# Computed Replacements in a Minibinder Against a Thermotogota Metal-Binding Protein

The target is a metal-binding protein from Thermotogota; the sequence shown may be one domain of it.

Target sequence: MLFLFFGKKKKNLDRDPFYREKGALVVYIKCDRCGEVFRSHLRRGYDFIVDYDNPGVPYKIDKLYVGSKCPNRIHLVATFTSSYKPVSVSIEGGSFITKEEYEDAQKQ

Starting binder, the first parent sequence: QKERIILGLKILAEFIEGMIEDYGASPLPEALLAEVEEFIEENPEFDEKDVFRFASRARQLLKKEKMPRDPKAQRYFKNILDALDYILSLLQ

In silico complex, binder last:
Amino acid sequence: MLFLFFGKKKKNLDRDPFYREKGALVVYIKCDRCGEVFRSHLRRGYDFIVDYDNPGVPYKIDKLYVGSKCPNRIHLVATFTSSYKPVSVSIEGGSFITKEEYEDAQKQ
Amino acid sequence: QKERIILGLKILAEFIEGMIEDYGASPLPEALLAEVEEFIEENPEFDEKDVFRFASRARQLLKKEKMPRDPKAQRYFKNILDALDYILSLLQ
């Protein structure tokens, strides 16, 4: 009897889910309830809330996503160093997906 | 202390750069960015009195500007003023 190996569906939470683009970070999200996908464009210098009392982790995002297909709310909270490296990343109601997964979903 | 002043200046630079990227270069934002970058480069030897004079003058100049109608530009404007207020709060 061969034991099942555990699936390789690793959470991308241990990896940086943010794609770097000129002047921005981009994240791709899927609703846990209906599967609607979102592309969130986070401009440096616009979309980030500043915590002036925390110089090691001065940047924060706090974003709510509501789609067109269901009433589910997706809540993304993340904090960043001054060089925009993630320190904490929390998502509720949705899951991070890859850019390729987002693009594949858009082809439907 | 100078580490917090430098953080404030770096945050200020990010907001000014973002505004220039989205709305294009213009004389006042470019001049402000140049001075901010000079202070950052002078760290730790910059003179705090010079930073105070810069931030005070920059705040005055920005408050005299007509508030932009575009909500995105208004948010940049507010963020820049908030960064200047933070820097000034460290230096009084």
């Amino acid at each position: 009897m061969l034991f099942l190996f555990f699936g390789k569906k690793k959470k991308n939470l241990d990896r940086d889910p943010f794609y770097r683009e000129k002047g921005a970070l981009v994240v791709y999200i899927k609703c846990d309830r209906c599967g609607e996908v979102f592309r969130s464009h986070l401009r440096r210098g616009y979309d980030f809330i500043v915590d002036y009392d925390n110089p090691g982790v001065p940047y924060k995002i706090d974003k709510l996503y509501v789609g067109s297909k269901c009433p589910n709310r997706i809540h993304l909270v993340a904090t960043f160093t001054s060089s925009y490296k993630p320190v904490s990343v929390s998502i509720e109601g949705g899951s991070f997906i890859t850019k390729e997964e987002y693009e594949d979903a858009q082809k439907q | 202390q100078k580490e917090r002043i430098i953080l404030g200046l770096k945050i200020l630079a990010e907001f000014i750069e973002g505004m220039i990227e989205d709305y294009g270069a213009s004389p006042l934002p470019e001049a402000l960015l140049a001075e901010v970058e000079e202070f950052i480069e002078e760290n730790p030897e910059f003179d705090e009195k010079d930073v105070f004079r810069f931030a005070s003058r920059a705040r005055q100049l920005l408050k005299k500007e007509k508030m932009p109608r575009d909500p995105k530009a208004q948010r940049y404007f507010k963020n820049i003023l908030d960064a200047l207020d933070y820097i000034l709060s460290l230096l009084q």

The structures and binding effects described here were all computed, not measured.

## 1. Aspartate 82 to tryptophan

According to the prediction, the aspartate 82 to tryptophan variant bound the target much worse than the parent sequence. Asp82, on the binder's helix 4, had only grazed the target's Tyr52. With tryptophan, the model gave no reliable placement of the complex, so no new contacts can be read. The likely problem was bulk: a large, flat side chain replaced a small, charged one at the edge of the contact.

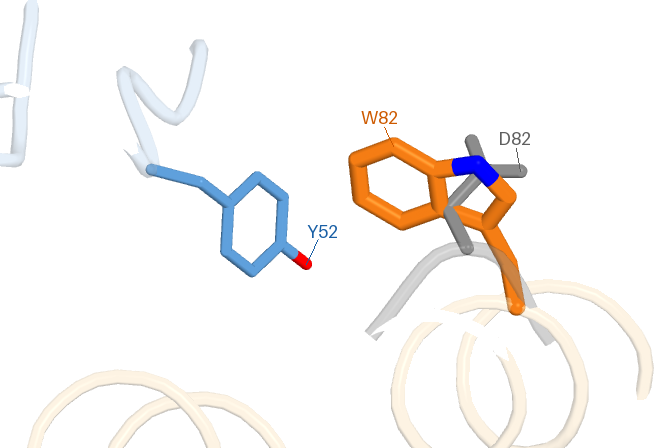
Binder aspartate 82 to tryptophan, with the old side chain gray, the new one orange and target Tyr52 blue. Each close-up shows one of several predicted models, with close polar atoms joined by dashes; a bond that most other predictions lack is treated as absent in the text.

## 2. Leucine 7 to alanine, glycine 8 to alanine, tyrosine 86 to histidine

With these three replacements together, the binder was predicted to hold the target less firmly. In the parent, Leu7 on helix 1 lay against the target's Pro55 and Pro58, and Tyr86 on helix 4 lay against Tyr52; Gly8 had no steady contact. The new complex could not be modelled with confidence. Alanine offers less nonpolar surface to the prolines, which may have contributed, but the round cannot separate the three effects.

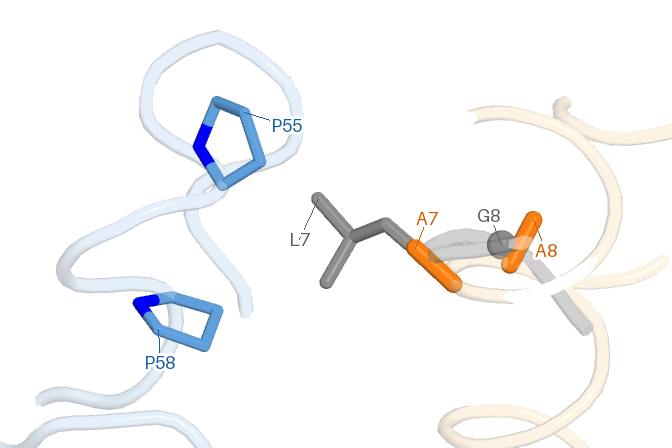
Binder leucine 7 to alanine and glycine 8 to alanine, near target Pro55 and Pro58.

## 3. Phenylalanine 15 to arginine

In our computational screen, phenylalanine 15 to arginine was predicted to weaken binding. Phe15, on helix 1, had rested against the target's Gly45 and Val50. The arginine variant had no dependable modelled pose. A plausible reason is that a long, positively charged side chain was a poor substitute for a nonpolar one beside Val50.

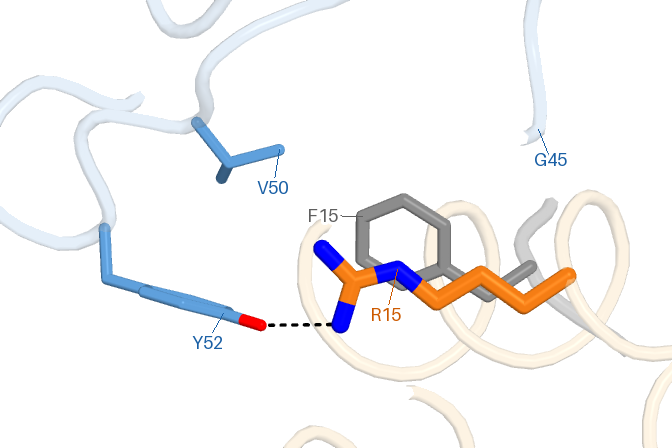
Binder phenylalanine 15 to arginine, near target Gly45, Val50 and Tyr52.

## 4. Glutamate 21 to lysine, aspartate 22 to asparagine, arginine 75 to glutamine

Assessed computationally as a set, these replacements gave a binder predicted to underperform the parent sequence. On helix 1, Glu21 had lightly touched the target's Lys22 and Gly23, while Asp22 formed a salt bridge with Arg43. On helix 4, the Arg75 side chain hydrogen-bonded to the backbone of Tyr46. No trustworthy pose emerged afterwards. Losing negative charge near the target's Lys22 and Arg43 probably hurt, though the share of each replacement is unknown.

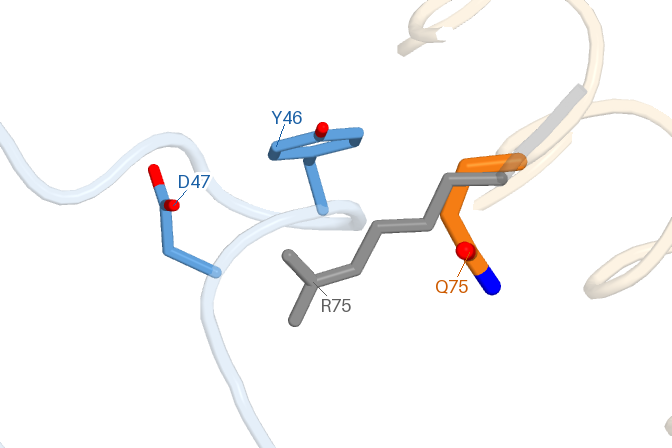
Binder arginine 75 to glutamine, near target Tyr46 and Asp47.

## 5. Tyrosine 86 to isoleucine

According to the prediction, the tyrosine 86 to isoleucine variant bound the target worse than the parent sequence. Tyr86 had stacked its bulk against the target's Tyr52, and the isoleucine version left the modelled pose uncertain. Isoleucine is nonpolar but not aromatic, so the loss of a ring beside Tyr52 may explain the drop. This replacement was made alone, so the result belongs to position 86.

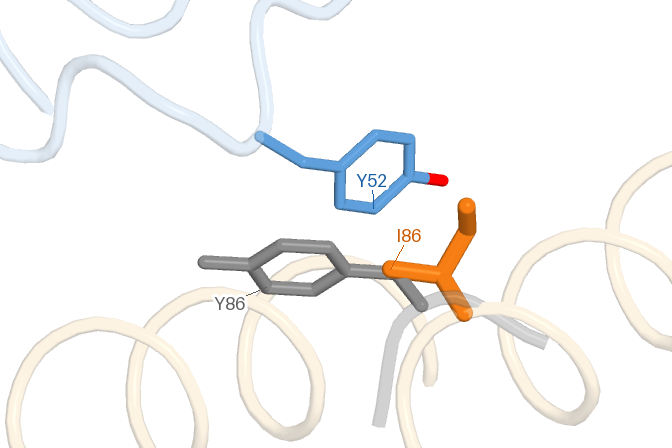
Binder tyrosine 86 to isoleucine, near target Tyr52.

## 6. Isoleucine 11 to proline

With isoleucine 11 to proline, the binder was predicted to hold the target about as firmly as before. Ile11, on helix 1, had sat snugly against the target's Val50, Tyr52 and Tyr59; Pro11 only brushed the same three residues. Proline also tends to disturb helices, so a penalty might have been expected. The contacts do not explain why none was predicted. The parent kept Ile11.

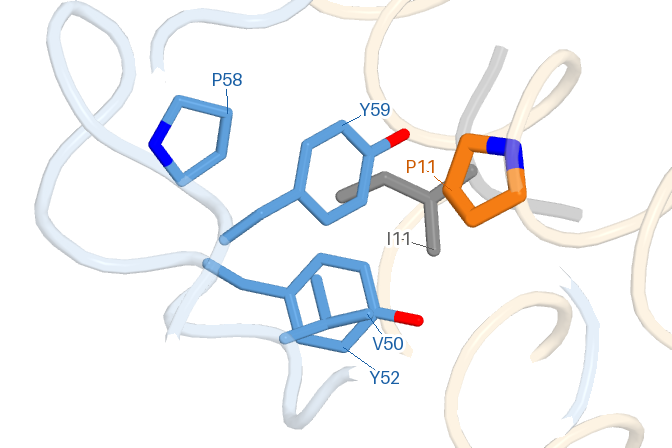
Binder isoleucine 11 to proline, near target Val50, Tyr52, Pro58 and Tyr59.

## 7. Phenylalanine 15 to histidine

In our computational screen, phenylalanine 15 to histidine was predicted to strengthen binding. Phe15 had contacted the target's Gly45 and Val50. His15 stayed against Gly45 and added a side-chain hydrogen bond to its backbone, while binder residues Glu14 and Tyr76 gained hydrogen bonds to Tyr59 and Arg43. Histidine's ability to combine a ring with polar groups likely suited this spot. His15 was carried forward into the new parent sequence.

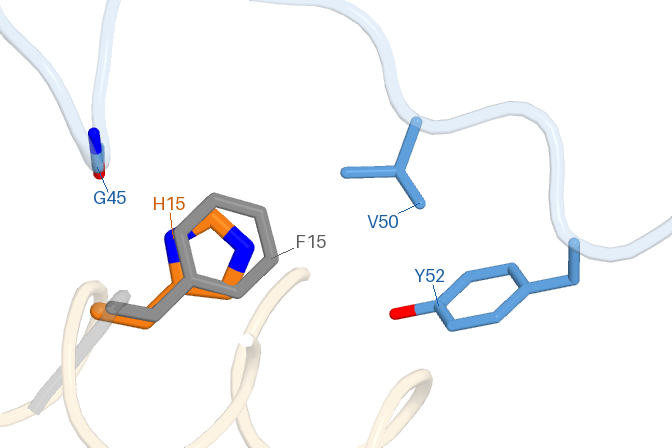
Binder phenylalanine 15 to histidine, near target Gly45, Val50 and Tyr52.

## 8. Leucine 32 to isoleucine

Assessed computationally, leucine 32 to isoleucine gave a binder predicted to perform much like the parent sequence. Position 32, on helix 2, had no steady contact with the target before or after. The two side chains are also alike in size and polarity, so a neutral result is unsurprising. Leu32 was retained.

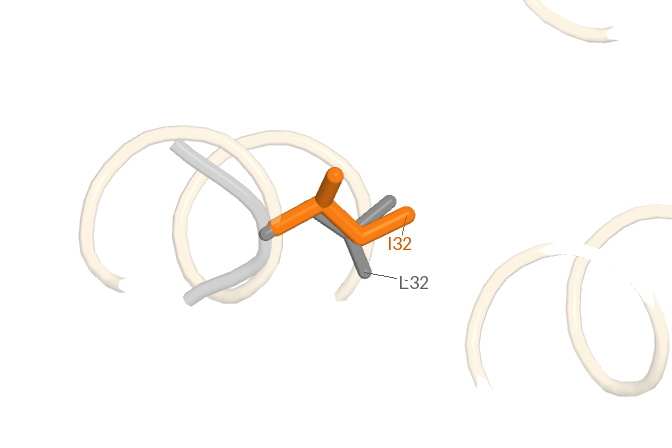
Binder leucine 32 to isoleucine, with no target residue close enough to be drawn.

## 9. Glutamate 21 to aspartate

According to the prediction, the glutamate 21 to aspartate variant bound the target worse than the parent sequence. Glu21 had lightly touched the target's Arg43; Asp21 made no steady contact. The hydrogen bonds from Glu14 to Tyr59 and from Tyr76 to Arg43 also disappeared. Aspartate keeps the negative charge but is shorter, which may have cost it the reach to Arg43.

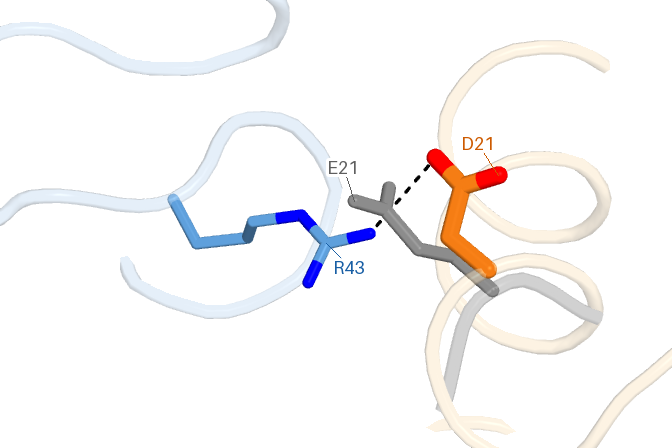
Binder glutamate 21 to aspartate, near target Arg43.

## 10. Leucine 7 to phenylalanine, glutamate 14 to aspartate, methionine 19 to arginine, lysine 72 to aspartate

With these four replacements together, the binder was predicted to hold the target much more firmly. Phe7 kept Leu7's contacts with the target's Pro55 and Pro58 and added Tyr52. Asp14 kept a hydrogen bond to Tyr84 and gained a salt bridge with Arg44. Arg19, like Met19, had no steady contact. On helix 4, Lys72 had placed like charge near Arg43, whereas Asp72 formed a salt bridge with it. Better charge pairing is a likely reason, but the gain belongs to the set. All four replacements entered the new parent.

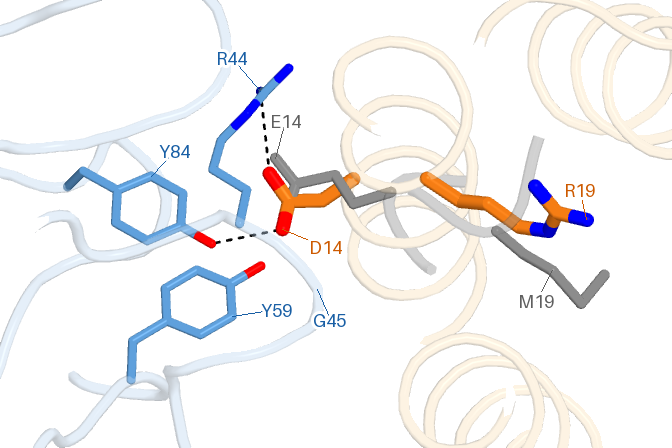
Binder glutamate 14 to aspartate and methionine 19 to arginine, near target Arg44, Gly45, Tyr59 and Tyr84.

## 11. Glutamate 21 to aspartate, glutamate 38 to alanine, tyrosine 76 to phenylalanine

In our computational screen, this trio was predicted to weaken binding greatly. Asp21 formed a salt bridge with the target's Lys22, which Glu21 had merely packed against. Elsewhere, however, the binder's Asp22 lost its salt bridge with Arg43, Arg75 lost its hydrogen bond to the Tyr46 backbone, and Phe76 kept only a faint touch on Gly45. Arg19 also moved close to Arg43, where like charges would repel. Position 38 had no steady contact in either version.

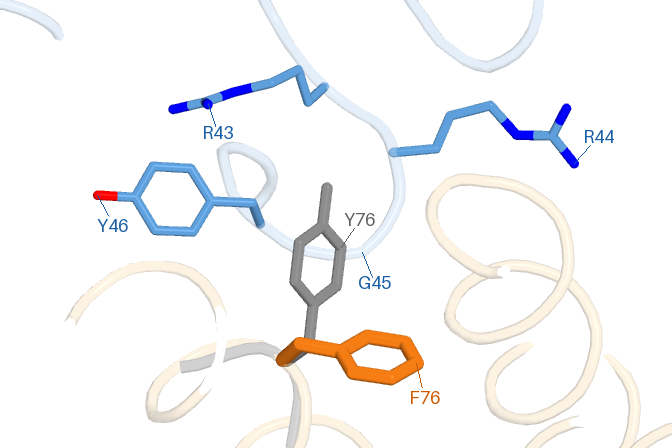
Binder tyrosine 76 to phenylalanine, near target Arg43, Arg44, Gly45 and Tyr46.

## 12. Arginine 4 to lysine, glutamate 21 to glycine, alanine 83 to glutamate

Assessed computationally together, these replacements gave a binder predicted to fall far short of the parent sequence. Arg4 had grazed the target's Tyr52, Glu21 had packed against Lys22, and Ala83 on helix 4 had made a backbone hydrogen bond to Tyr52. The new pose was too uncertain to interpret. Glycine removes the negative charge facing Lys22, one possible factor among three.

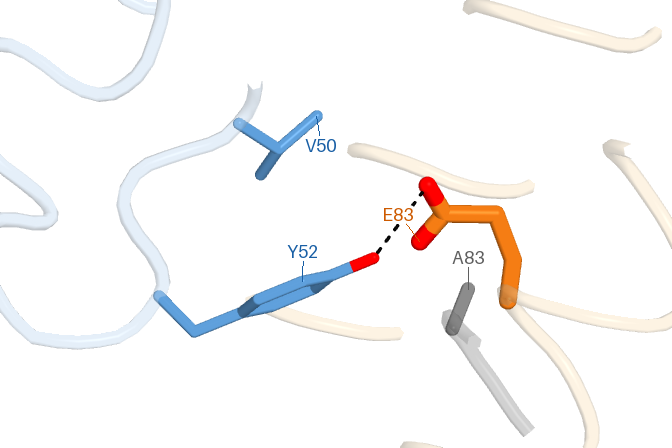
Binder alanine 83 to glutamate, near target Val50 and Tyr52.

## 13. Isoleucine 11 to valine, histidine 15 to valine, arginine 75 to valine, alanine 83 to tyrosine

According to the prediction, the variant with these four replacements bound the target much worse than the parent sequence. Ile11 had packed against the target's Val50, Tyr52 and Tyr59, His15 against Gly45, and Arg75 had hydrogen-bonded to the Tyr46 backbone. Ala83 had used its own backbone to bond Tyr52. The model could not settle on a pose. Valine cannot supply the side-chain hydrogen bond of Arg75, but the blame cannot be divided.

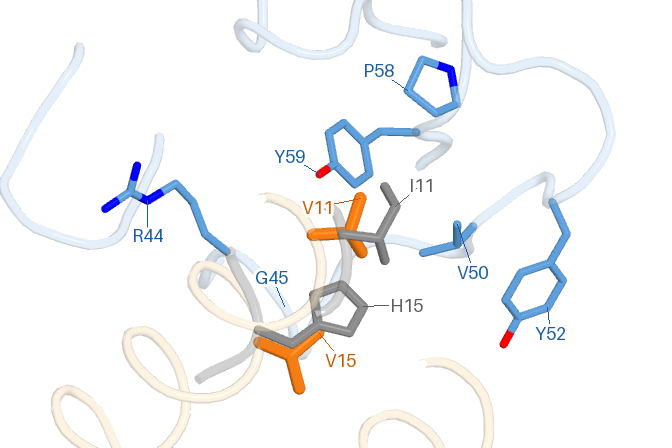
Binder isoleucine 11 to valine and histidine 15 to valine, near target Arg44, Gly45, Val50, Tyr52, Pro58 and Tyr59.

## 14. Tyrosine 76 to phenylalanine

With tyrosine 76 to phenylalanine alone, the binder was predicted to hold the target less firmly. Both side chains packed against the target's Gly45 and Tyr46. Phenylalanine lacks only tyrosine's hydroxyl group, yet the listed contacts show no lost bond, so they do not explain the decline.

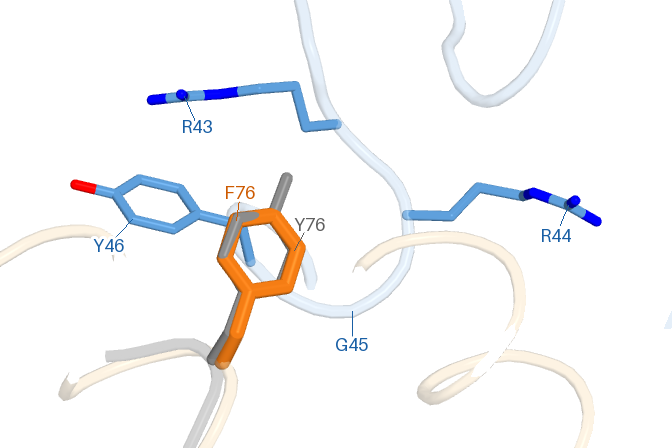
Binder tyrosine 76 to phenylalanine as a single replacement, near target Arg43, Arg44, Gly45 and Tyr46.

## 15. Histidine 15 to glutamine, glutamate 21 to aspartate, valine 51 to proline

In our computational screen, this combination was predicted to weaken binding greatly. Gln15 only skimmed the target's Gly45 and Val50, where His15 had packed firmly on Gly45. Asp21 kept its contact with Lys22 and gained a salt bridge with Arg44, and Tyr23 gained a hydrogen bond to Arg43, but Asp22 lost its salt bridge with Arg43. Position 51, on helix 3, had no steady contact. Losing the histidine ring may have mattered, though the round does not isolate it.

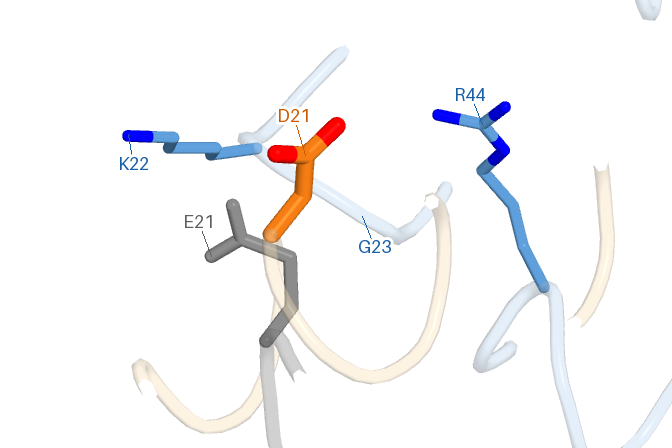
Binder glutamate 21 to aspartate, near target Lys22, Gly23 and Arg44.

## 16. Arginine 53 to aspartate

Assessed computationally, arginine 53 to aspartate gave a binder predicted to perform about like the parent sequence. Neither side chain, on helix 3, had a steady contact with the target. That distance probably explains why even a reversal of charge made little difference. Arg53 stayed.

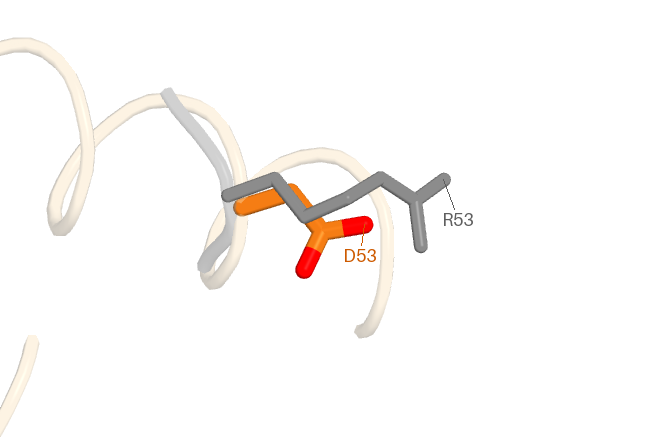
Binder arginine 53 to aspartate, with no target residue close enough to be drawn.

## 17. Glutamate 21 to aspartate, aspartate 22 to serine, tyrosine 76 to phenylalanine

According to the prediction, the variant with these three replacements bound the target better than the parent sequence. Asp21 packed on the target's Lys22 and Gly23 and formed a salt bridge with Arg44. Ser22 gave up the salt bridge with Arg43, but Tyr23 gained a hydrogen bond to that residue. Phe76, Arg19 and Tyr23 all packed on Tyr46. These new contacts may have outweighed the lost one; the gain belongs to the combination. All three replacements joined the parent.

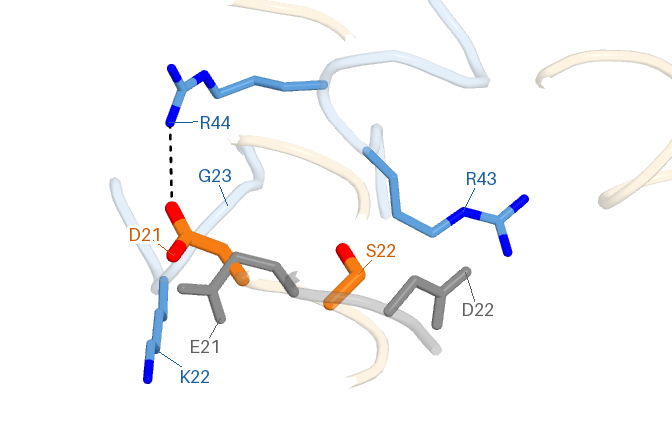
Binder glutamate 21 to aspartate and aspartate 22 to serine, near target Lys22, Gly23, Arg43 and Arg44.

## 18. Phenylalanine 7 to leucine, arginine 75 to tyrosine, tyrosine 86 to phenylalanine

With these three replacements, the binder was predicted to hold the target much less firmly. Leu7 kept the target's Pro55 and Pro58 but lost Tyr52. Tyr75 packed on Tyr46, giving up Arg75's salt bridge with Asp47. Phe86 still packed on Tyr52. Tyr23 also lost its contacts with Arg43 and Tyr46. The missing charge pair with Asp47 is one likely contributor.

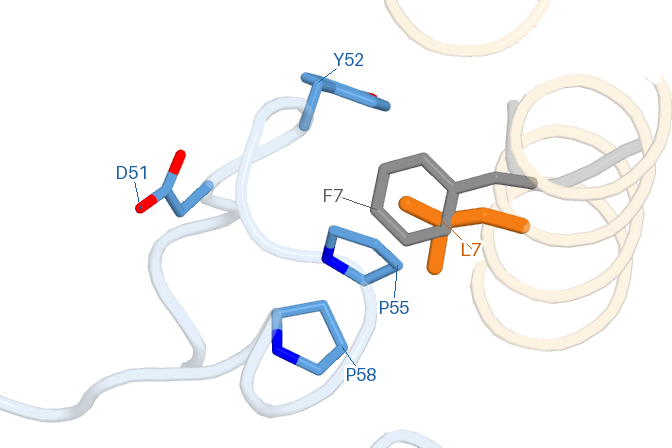
Binder phenylalanine 7 to leucine, near target Asp51, Tyr52, Pro55 and Pro58.

## 19. Phenylalanine 76 to tyrosine

In our computational screen, phenylalanine 76 to tyrosine was predicted to weaken binding. Tyr76 regained contact with the target's Gly45, and Asp72 a hydrogen bond to Tyr46. Against that, Arg19 and Tyr23 lost their packing on Tyr46, and Tyr23 its hydrogen bond to Arg43. Those losses may account for the result. With Ser22 and Asp21 present, phenylalanine was now the favored residue.

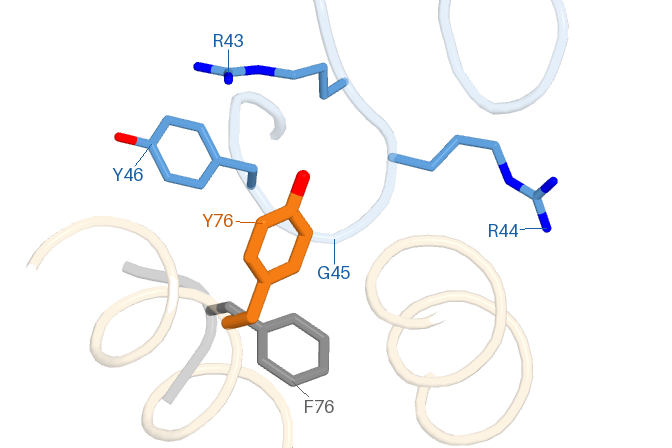
Binder phenylalanine 76 to tyrosine, near target Arg43, Arg44, Gly45 and Tyr46.

## The best predicted design

The round 17 sequence remained the overall best, with predicted binding far better than that of the starting binder.

Final sequence: QKERIIFGLKILADHIEGRIDSYGASPLPEALLAEVEEFIEENPEFDEKDVFRFASRARQLLKKEKMPRDPDAQRFFKNILDALDYILSLLQ

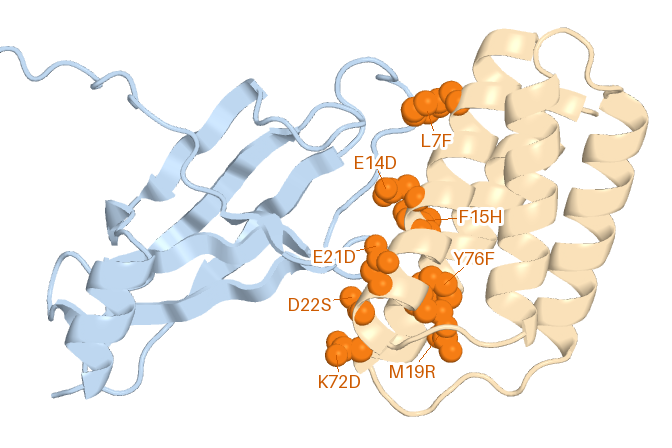
The whole final complex, with the target pale blue, the binder pale orange and the side chains that differ from the start shown as orange spheres.

## What this target wants from a binder

The predictions favored a binder whose helices 1 and 4 carry the interface. Near the target's Tyr52, Pro55 and Pro58, they favored aromatic bulk at positions 7 and 86, although only the loss at 86 was isolated. Position 15 favored histidine: phenylalanine and arginine did worse in single comparisons, and glutamine and valine appeared only in losing sets.

The target's Arg43 and Arg44 called for negative charge, supplied in the final model by Asp72 for the first and by Asp14, Glu17 and Asp21 for the second. Arginine at 75 looked worth keeping, since every set that replaced it fared worse. Positions 21 and 76 depended on their surroundings: aspartate and phenylalanine each lost when tried alone, yet won together beside Ser22.

The predictions advised against tryptophan at 82 and, less certainly, against replacing the small Ala83. Positions 32 and 53, away from the target, tolerated the changes tried. Position 11 tolerated proline, for reasons the contacts leave open.